Mutational analysis of a minibinder against SecB

The starting design, an 80-residue minibinder, was modelled with its third strand running antiparallel along a strand of the target, preprotein translocase subunit SecB from Thermoproteaceae. Its first helix lay against a neighbouring target helix. All structures and binding effects were computed, and are best read as plausible estimates rather than measurements.

Target sequence: MSLAGIRFDYIHAERVASPPPNTPLQLQMNYQIEADRAVRRGNVLELPFALALTTNPNAVTLTIRGVAVIQGEVDPRNLPPHIAVPLMQMAMFEASLILRELGMPPPIYIQQGGGPQQQQQTRYF

Starting design: GEVTIYVRIKKSGIEVEVTIRIDDDNRISWLNIDIRAAGKDSKLLRRIFRGAGEVASSFRKEEDLEEAIREKIESVIEEN

The two are predicted to dock like this:
């Protein structure tokens, strides 16, 4: 079983004219798999997902809805890590490309020395 | 006061709505883009975003902006 790709159904993007210059922006992301709405089409599972991204202070809002295309037998309510992790990474990567098309958020400053990559904290772009 | 421009394009199963607010200094103060599509490739949708943004950032006249956005987005959709 493998993740074949993602497709998009809906994108909402909003940018205010003047993000504060030299102001640290905190990225907040909500990512969810909508397993109850999964559809099997032959050997392929179409798995809906949603990603919402906002900044604090508010400069950009982005909402994406799409479908992951997964080949083989998979339980949509219990995705193995070799499917779940790449899916989230692909969704986040596509979101970052869309943010670039919006004119890029300002740099994010990090006050404390770098925490380990193991922490599940908001990541800067 | 502020002026709001709204463009709606419906072509080839893709709906695009662009809303632009122009302030008293004739600058774009807010940009909103909504795309509804039936499982389209992300590359196409990103090109639509790029097209709208490029036209908006080169804005010179209010009345030209609506047609320029429409023509650009329709061209991107037709090329794919």
């Amino acid at each position: 079983m493998s993740l074949a790709g993602i497709r998009f159904d809906y994108i909402h993007a909003e940018r205010v004219a003047s993000p504060p210059p030299n102001t640290p922006l905190q990225l907040q992301m909500n990512y969810q798999i909508e397993a109850d709405r999964a559809v099997r089409r032959g050997n392929v599972l179409e798995l809906p997902f949603a990603l919402a991204l906002t900044t604090n202070p508010n400069a950009v809002t982005l909402t994406i809805r799409g479908v992951a295309v997964i080949q083989g037998e998979v339980d949509p309510r219990n995705l193995p890590p070799h499917i779940a992790v790449p899916l989230m990474q692909m969704a986040m990567f596509e979101a970052s490309l869309i943010l670039r098309e919006l004119g890029m958020p300002p740099p994010i400053y990090i006050q404390q020395g770098g925490g380990p990559q193991q922490q599940q904290q908001t990541r800067y772009f | 006061g502020e002026v709001t421009i709204y463009v709606r394009i419906k072509k080839s199963g893709i709906e695009v709505e662009v809303t632009i607010r122009i302030d008293d200094d004739n600058r774009i103060s807010w940009l909103n883009i909504d795309i509804r599509a039936a499982g389209k490739d992300s590359k196409l949708l990103r090109r639509i975003f790029r097209g709208a943004g490029e036209v908006a950032s080169s804005f010179r006249k209010e009345e030209d902006l609506e047609e320029a956005i429409r023509e650009k987005i329709e061209s991107v959709i037709e090329e794919n």

Binder Ser29, Leu31, Ile33, Ile35 and Ala37 formed backbone hydrogen bonds with target Ala17, Arg15, Ala13, Ile11 and Asp9, respectively. On the binder helix, Leu45 and Phe49 covered hydrophobic target residues, while Arg46 and Arg50 formed salt bridges with target Glu94 and Glu101. Each step mutated the template, meaning the best design so far, and was compared with it. Residues below belong to the binder unless assigned to the target.

Step 1. Leu31Gln+Gly39Thr+Leu45Phe altered two residues whose backbones bonded to target Arg15 and Asp9, and a leucine resting on target Phe8 and Ile11. All told, the variant was predicted to bind more weakly. It could not be placed reliably on the target, and no single mutation could be blamed.

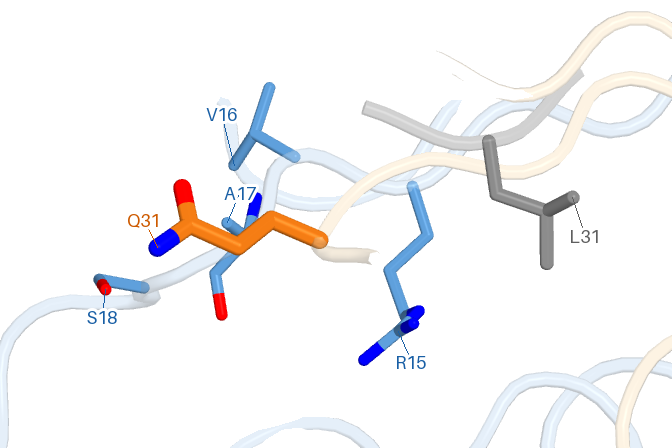
Leu31Gln, overlaid on the template pose near target Arg15 and Val16, with the old side chain gray, the new one orange and target residues blue. Here and below, any dashes link polar atoms that lie close in one sampled model; the text counts only contacts that most of the models share.

Step 2. Trp30Phe+Arg36Val+Phe49Asp replaced residues touching, in turn, target Glu14, target Tyr10 and the patch around target Ala13, Ile98 and Glu101. With these mutations, binding was likely to be poorer. No dependable pose emerged. An aspartate facing hydrophobic residues and a glutamate was a plausible liability, although it was not tested alone.

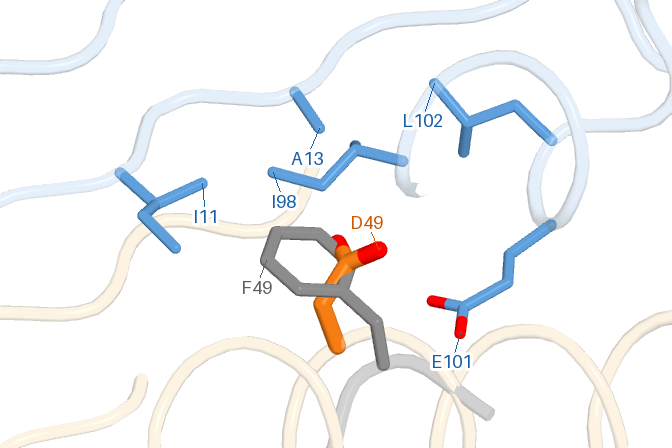
Phe49Asp beside target Ile11, Ala13, Ile98, Glu101 and Leu102.

Step 3. Leu31Met+Arg46Gln+Arg50Phe changed a strand residue paired with target Arg15 and both arginines that bridged to the target helix. According to the model, this decreased binding. The position of the binder became uncertain, possibly because both positive partners of target Glu94 and Glu101 were removed at once.

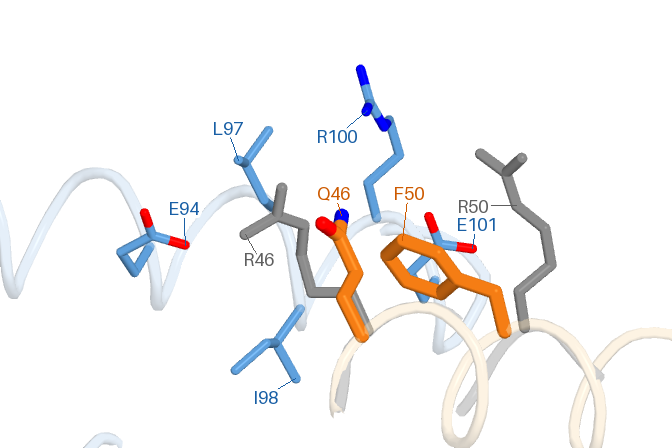
Arg46Gln and Arg50Phe, overlaid on the template pose near target Glu94 and Glu101.

Step 4. Ser42Asp+Arg46Tyr replaced two partners of target Glu94, a hydrogen-bonded serine that also touched target Phe8 and a salt-bridged arginine. The pair was predicted to be unfavorable for binding. The complex was not modelled with confidence. Adding a negative charge near that glutamate while removing a positive one may have caused repulsion.

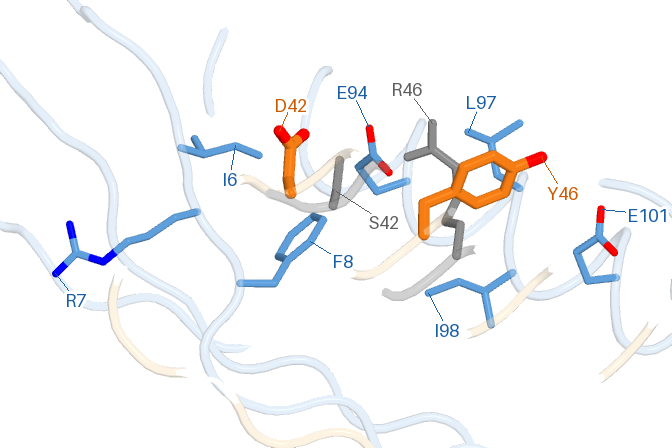
Ser42Asp and Arg46Tyr near target Phe8, Glu94 and Leu97.

Step 5. Lys40Arg+Arg46Gln changed a loop lysine that grazed target Arg7 and Phe8, and the arginine contacting target Glu94, Leu97 and Ile98. The computed effect on binding was about nil. The pose shifted, and neither new residue held a steady contact. The Arg46 salt bridge thus seemed dispensable, though the shift complicated that reading. The starting design remained the template.

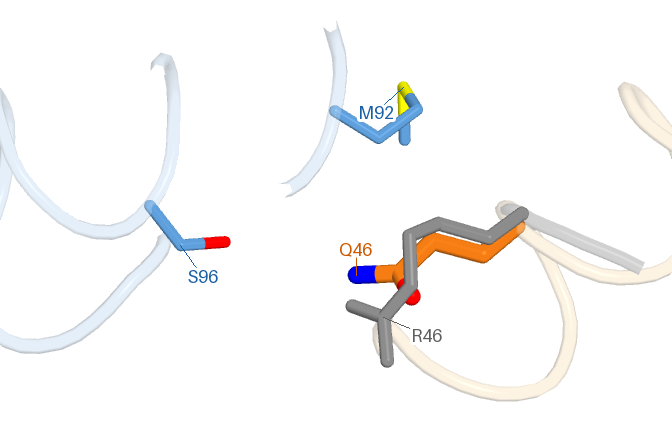
Arg46Gln near target Met92 and Ser96, with the earlier binder overlaid on the variant's pose.

Step 6. Asp34Asn+Ile35Phe+Gly39Arg altered an aspartate hydrogen-bonded to target Tyr10 and His12, and residues whose backbones bonded to target Ile11 and Asp9. Overall, the variant was expected to bind more weakly. No credible pose was obtained. The added bulk at positions 35 and 39 may have disturbed the strand pairing.

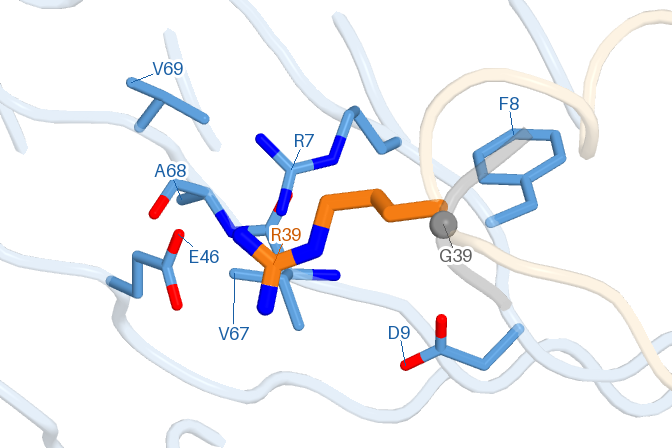
Gly39Arg, overlaid on the template pose near target Arg7, Phe8 and Asp9.

Step 7. Ser29Tyr+Ala37Val enlarged the small residues at the two ends of the paired segment, opposite target Ala17 and Asp9. Once these were introduced, binding was likely to be poorer. The binder had no well-defined placement, which suggested that at least one end tolerated bulk badly.

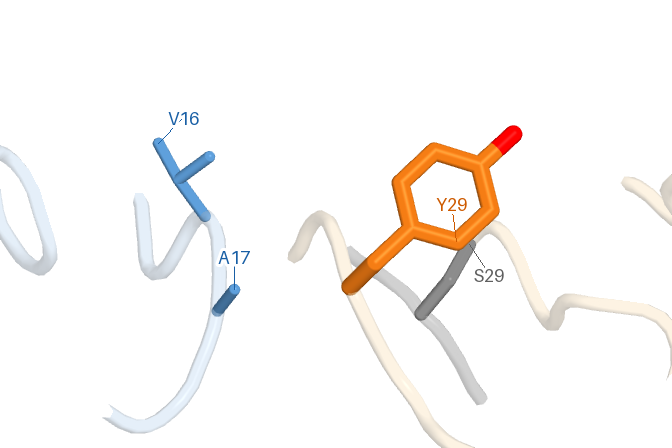
Ser29Tyr beside target Val16 and Ala17.

Step 8. Trp30Tyr+Asn32Leu+Arg36Tyr changed three side chains on one face of the strand, which had contacted target Glu14, His12 and Tyr10, respectively. In the model, binding increased greatly, and the variant became the template. Tyr30 kept the hydrogen bond to target Glu14 and also reached target Val16. Leu32 traded a hydrogen bond for packing on target His12 and Glu14, while Tyr36 lay against target Tyr10. Broader coverage of the target strand probably helped, but the individual contributions were not separated.

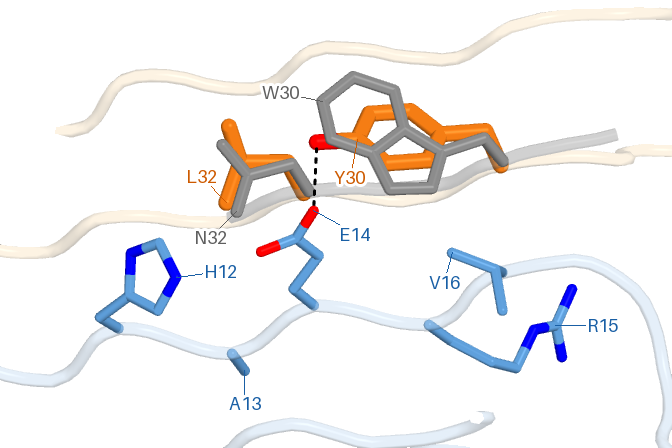
Trp30Tyr and Asn32Leu opposite target His12, Glu14 and Val16.

Step 9. Lys10Asp+Ala52Ile+Ser57Asp altered one residue in the first strand and two in the helix, none in steady contact with the target. The combination was predicted to be favorable for binding and was carried forward. The new residues made no steady contacts either, and Leu32 lost its packing on target His12, so the contacts did not explain the gain.

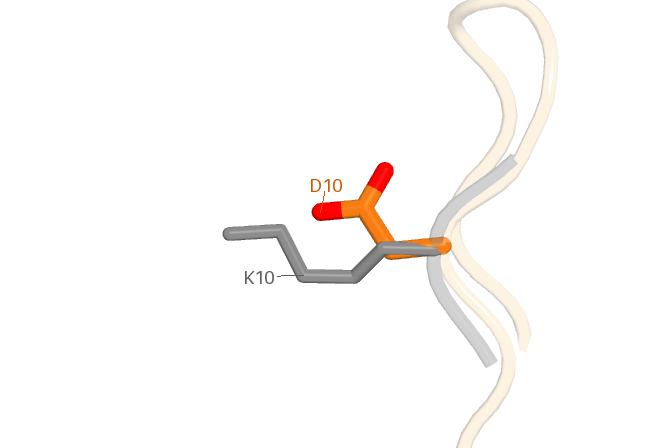
Lys10Asp, with no target residue near enough to be drawn.

Step 10. Leu32Trp+Ile33Trp+Tyr36Asn replaced residues packed on target Glu14 and Tyr10 and, between them, an isoleucine backbone-paired with target Ala13. The predicted effect on binding was unfavorable. Trp32 covered target His12 and Glu14, Trp33 reached target Ala13 and Leu102, and Asn36 still touched target Tyr10. However, Asp34 lost its hold on target His12, so the two large rings may have displaced a useful interaction.

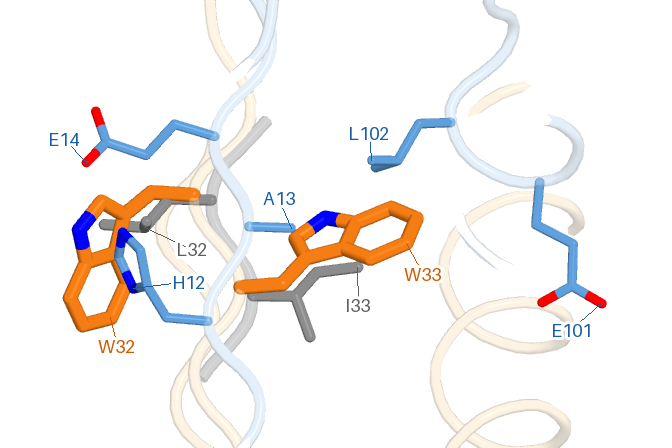
Leu32Trp and Ile33Trp near target His12, Ala13, Glu14 and Leu102.

Step 11. Gly39Ala added a methyl group to the loop glycine whose backbone bonded to target Asp9. The variant was predicted to bind far more weakly. Ala39 kept that bond, touched target Arg7 and, like Lys40, gained a backbone bond to target Phe8. These extra contacts did not account for the loss. The loop may have needed a conformation that only glycine adopts easily, in keeping with steps 1 and 6.

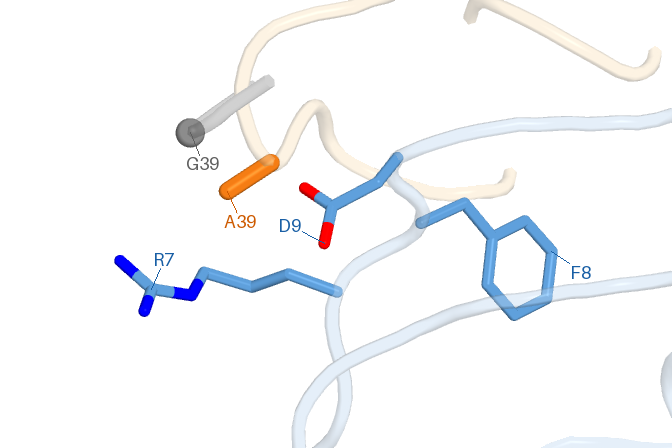
Gly39Ala beside target Arg7, Phe8 and Asp9.

Step 12. Val7Ile+Tyr30Trp+Arg50Leu changed a valine with no steady target contact, the tyrosine bonded to target Glu14, and the arginine that bridged to target Glu101 while lying near target Arg100. With these mutations, binding was likely to be much poorer. No trustworthy pose remained. Loss of the salt bridge, as in step 3, and the return of the larger ring at position 30 were both possible causes.

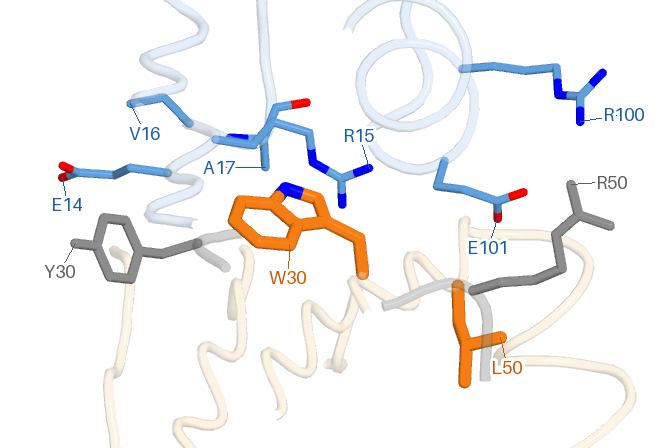
Tyr30Trp and Arg50Leu, overlaid on the template pose near target Glu14, Val16, Arg100 and Glu101.

Step 13. Leu32Ser+Tyr36Arg+Leu45Ile replaced residues packed, in turn, on target Glu14, target Tyr10, and target Phe8 and Ile11. According to the model, binding was essentially unaffected, and the template was retained. Ser32 only brushed the target, while Arg36 and Ile45 preserved the earlier contacts. Neither Leu32 nor Tyr36 therefore appeared essential, which pointed indirectly to Tyr30 in step 8.

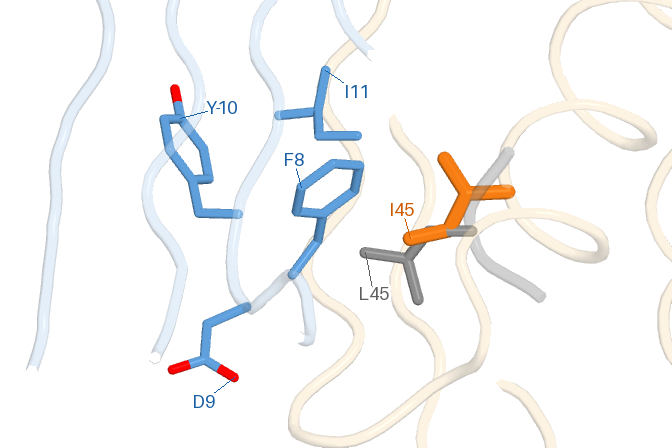
Leu45Ile beside target Phe8 and Ile11.

Step 14. Tyr36Thr+Leu45Thr+Arg46Ala shortened side chains contacting target Tyr10, target Phe8 and Ile11, and target Glu94 and Leu97. The set was computed to be unfavorable for binding. Thr36 made only glancing contact, Thr45 kept target Ile11 alone, and Ala46 had no steady partner. The cumulative loss of packing was the likely reason.

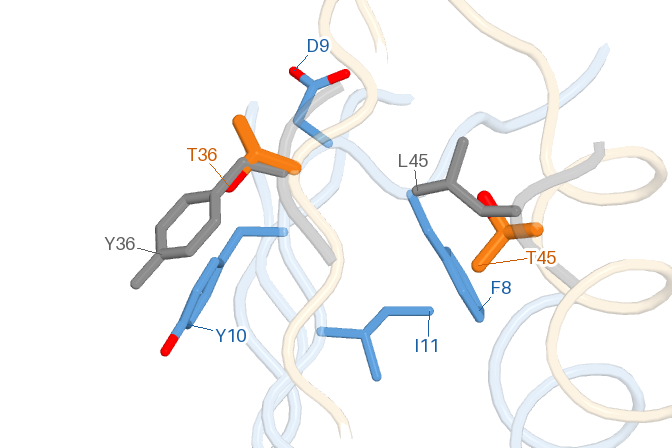
Tyr36Thr and Leu45Thr near target Phe8, Tyr10 and Ile11.

Step 15. Ala38Pro changed a loop residue that only grazed target Asp9. Its predicted effect on binding was favorable, and it entered the template. Pro38 packed on target Asp9, although Ser42 lost contact with target Phe8. Because proline restricts the backbone, it may have held the loop in a shape suited to binding.

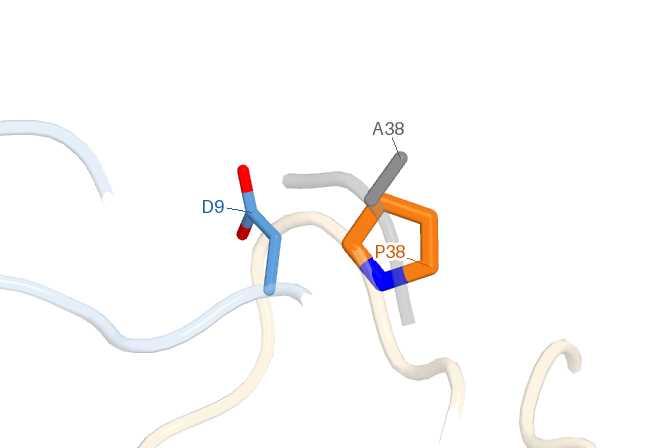
Ala38Pro beside target Asp9.

Step 16. Ser42Trp+Gly53Val enlarged two helix residues, a serine by then only skimming target Glu94 and a glycine without steady contact. Altogether, the variant was predicted to bind more strongly and became the template. Trp42 packed among target Phe8, Ile11, Ile64, Glu94 and Ile98 and hydrogen-bonded to the glutamate, while Val53 lightly touched target Arg15, Glu101 and Leu102. Pro38 and Gly39 lost their contacts with target Asp9. The indole seemed well suited to this greasy pocket with an acidic rim, though it was not tested without Val53.

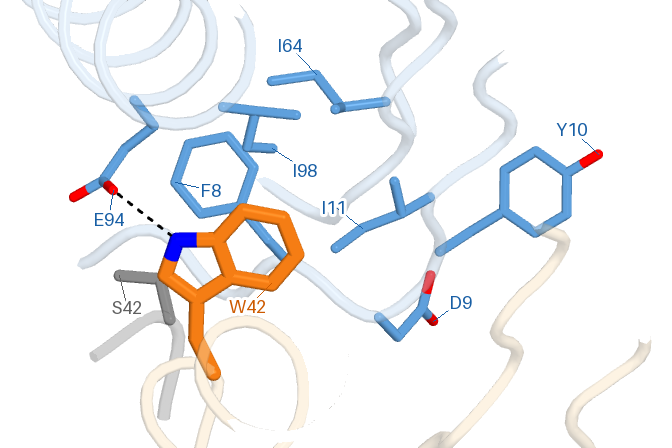
Ser42Trp among target Phe8, Ile11, Ile64, Glu94 and Ile98.

Step 17. Ile33Trp+Ala37Tyr+Asp57Glu altered residues backbone-paired with target Ala13 and Asp9, and an aspartate that had come to form a salt bridge with target Arg15. In this case, binding was likely to be far poorer. The backbone bonds persisted and Trp33 again reached target Leu102, but Glu57 made no salt bridge and Trp42 lost target Ile11. Crowding by the two rings and the missing charge pair may both have contributed.

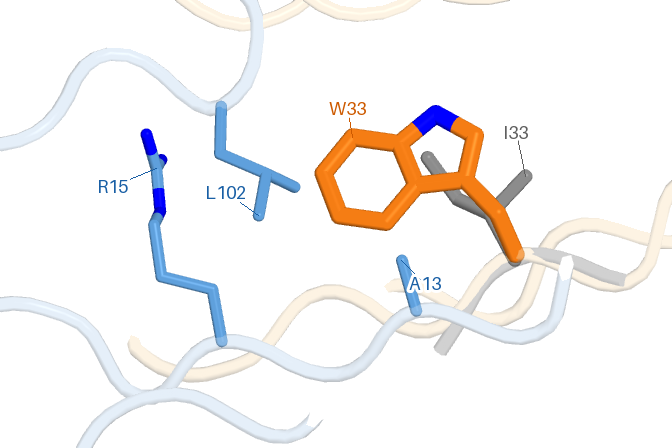
Ile33Trp near target Ala13, Arg15 and Leu102.

Step 18. Tyr30Phe+Leu31Met+Ile35Val made conservative changes to residues contacting target Glu14 and Val16, target Arg15, and target Ile11. The model left binding about the same, and the template was kept. Phe30 still packed on target Glu14 but lost the hydrogen bond and the contact with target Val16. Met31 and Val35 kept their backbone bonds, although Val35 no longer packed on target Ile11. A six-membered ring at position 30 apparently sufficed without the hydroxyl.

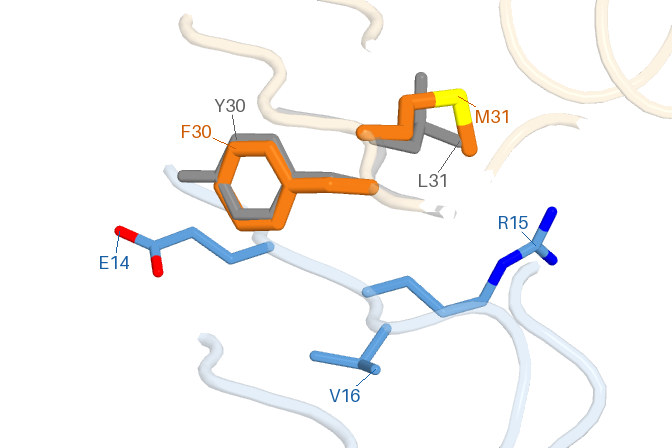
Tyr30Phe and Leu31Met opposite target Glu14, Arg15 and Val16.

Step 19. Ala37Arg placed a long, positive side chain on the residue backbone-paired with target Asp9. The mutation was predicted to be unfavorable for binding. Arg37 kept the backbone bond but formed no salt bridge. Pro38 gained packing on target Phe8 and Asp9, whereas Ile35 and Trp42 both lost target Ile11. As with valine and tyrosine here, extra bulk may have unsettled the fit.

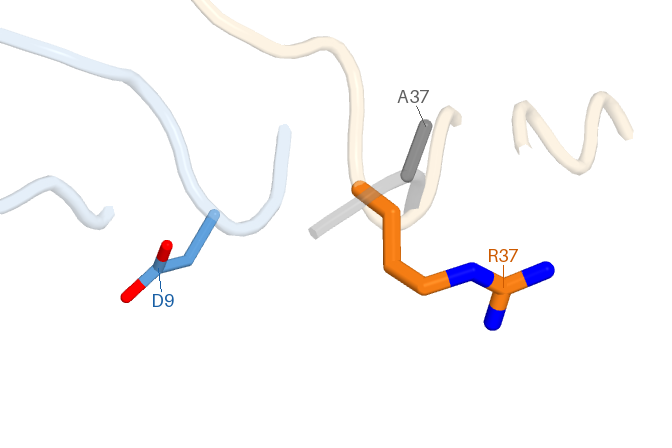
Ala37Arg beside target Asp9.

The best design was that of step 16, which had a confidently modelled interface and was predicted to bind far better than the start. It carried Lys10Asp+Trp30Tyr+Asn32Leu+Arg36Tyr+Ala38Pro+Ser42Trp+Ala52Ile+Gly53Val+Ser57Asp.

Final design: GEVTIYVRIDKSGIEVEVTIRIDDDNRISYLLIDIYAPGKDWKLLRRIFRGIVEVADSFRKEEDLEEAIREKIESVIEEN

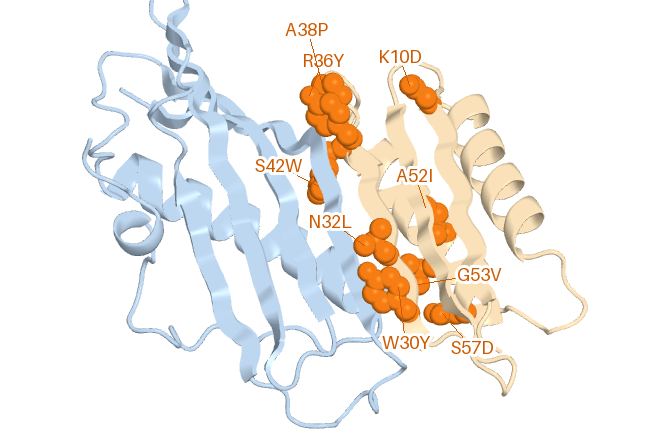
The final complex, with the target pale blue, the binder pale orange and side chains that differ from the start as orange spheres.

The predictions favored a binder that paired the backbone of residues 29 to 37 with target Ala17 through Asp9. Along this strand, the preferred side chains were tyrosine or phenylalanine at 30 over target Glu14, aspartate at 34 against target Tyr10 and His12, and tyrosine or arginine at 36 on target Tyr10. The loop did best as Ala37, Pro38 and Gly39. On the helix, the favored design used large aromatic residues, Trp42 and Phe49, to cover the hydrophobic surface around target Ile11 and Ile98, with leucine at 45, where isoleucine had also been tolerated. Arg46, Arg50 and Asp57 complemented target Glu94, Glu101 and Arg15.

Single mutations argued against alanine at 39 and arginine at 37, and every other enlargement at those positions also accompanied weaker predicted binding. Combined mutations argued less directly against tryptophan at 33, aspartate at 42 or 49, and loss of Arg50. Added contacts did not by themselves ensure better predicted binding to this target.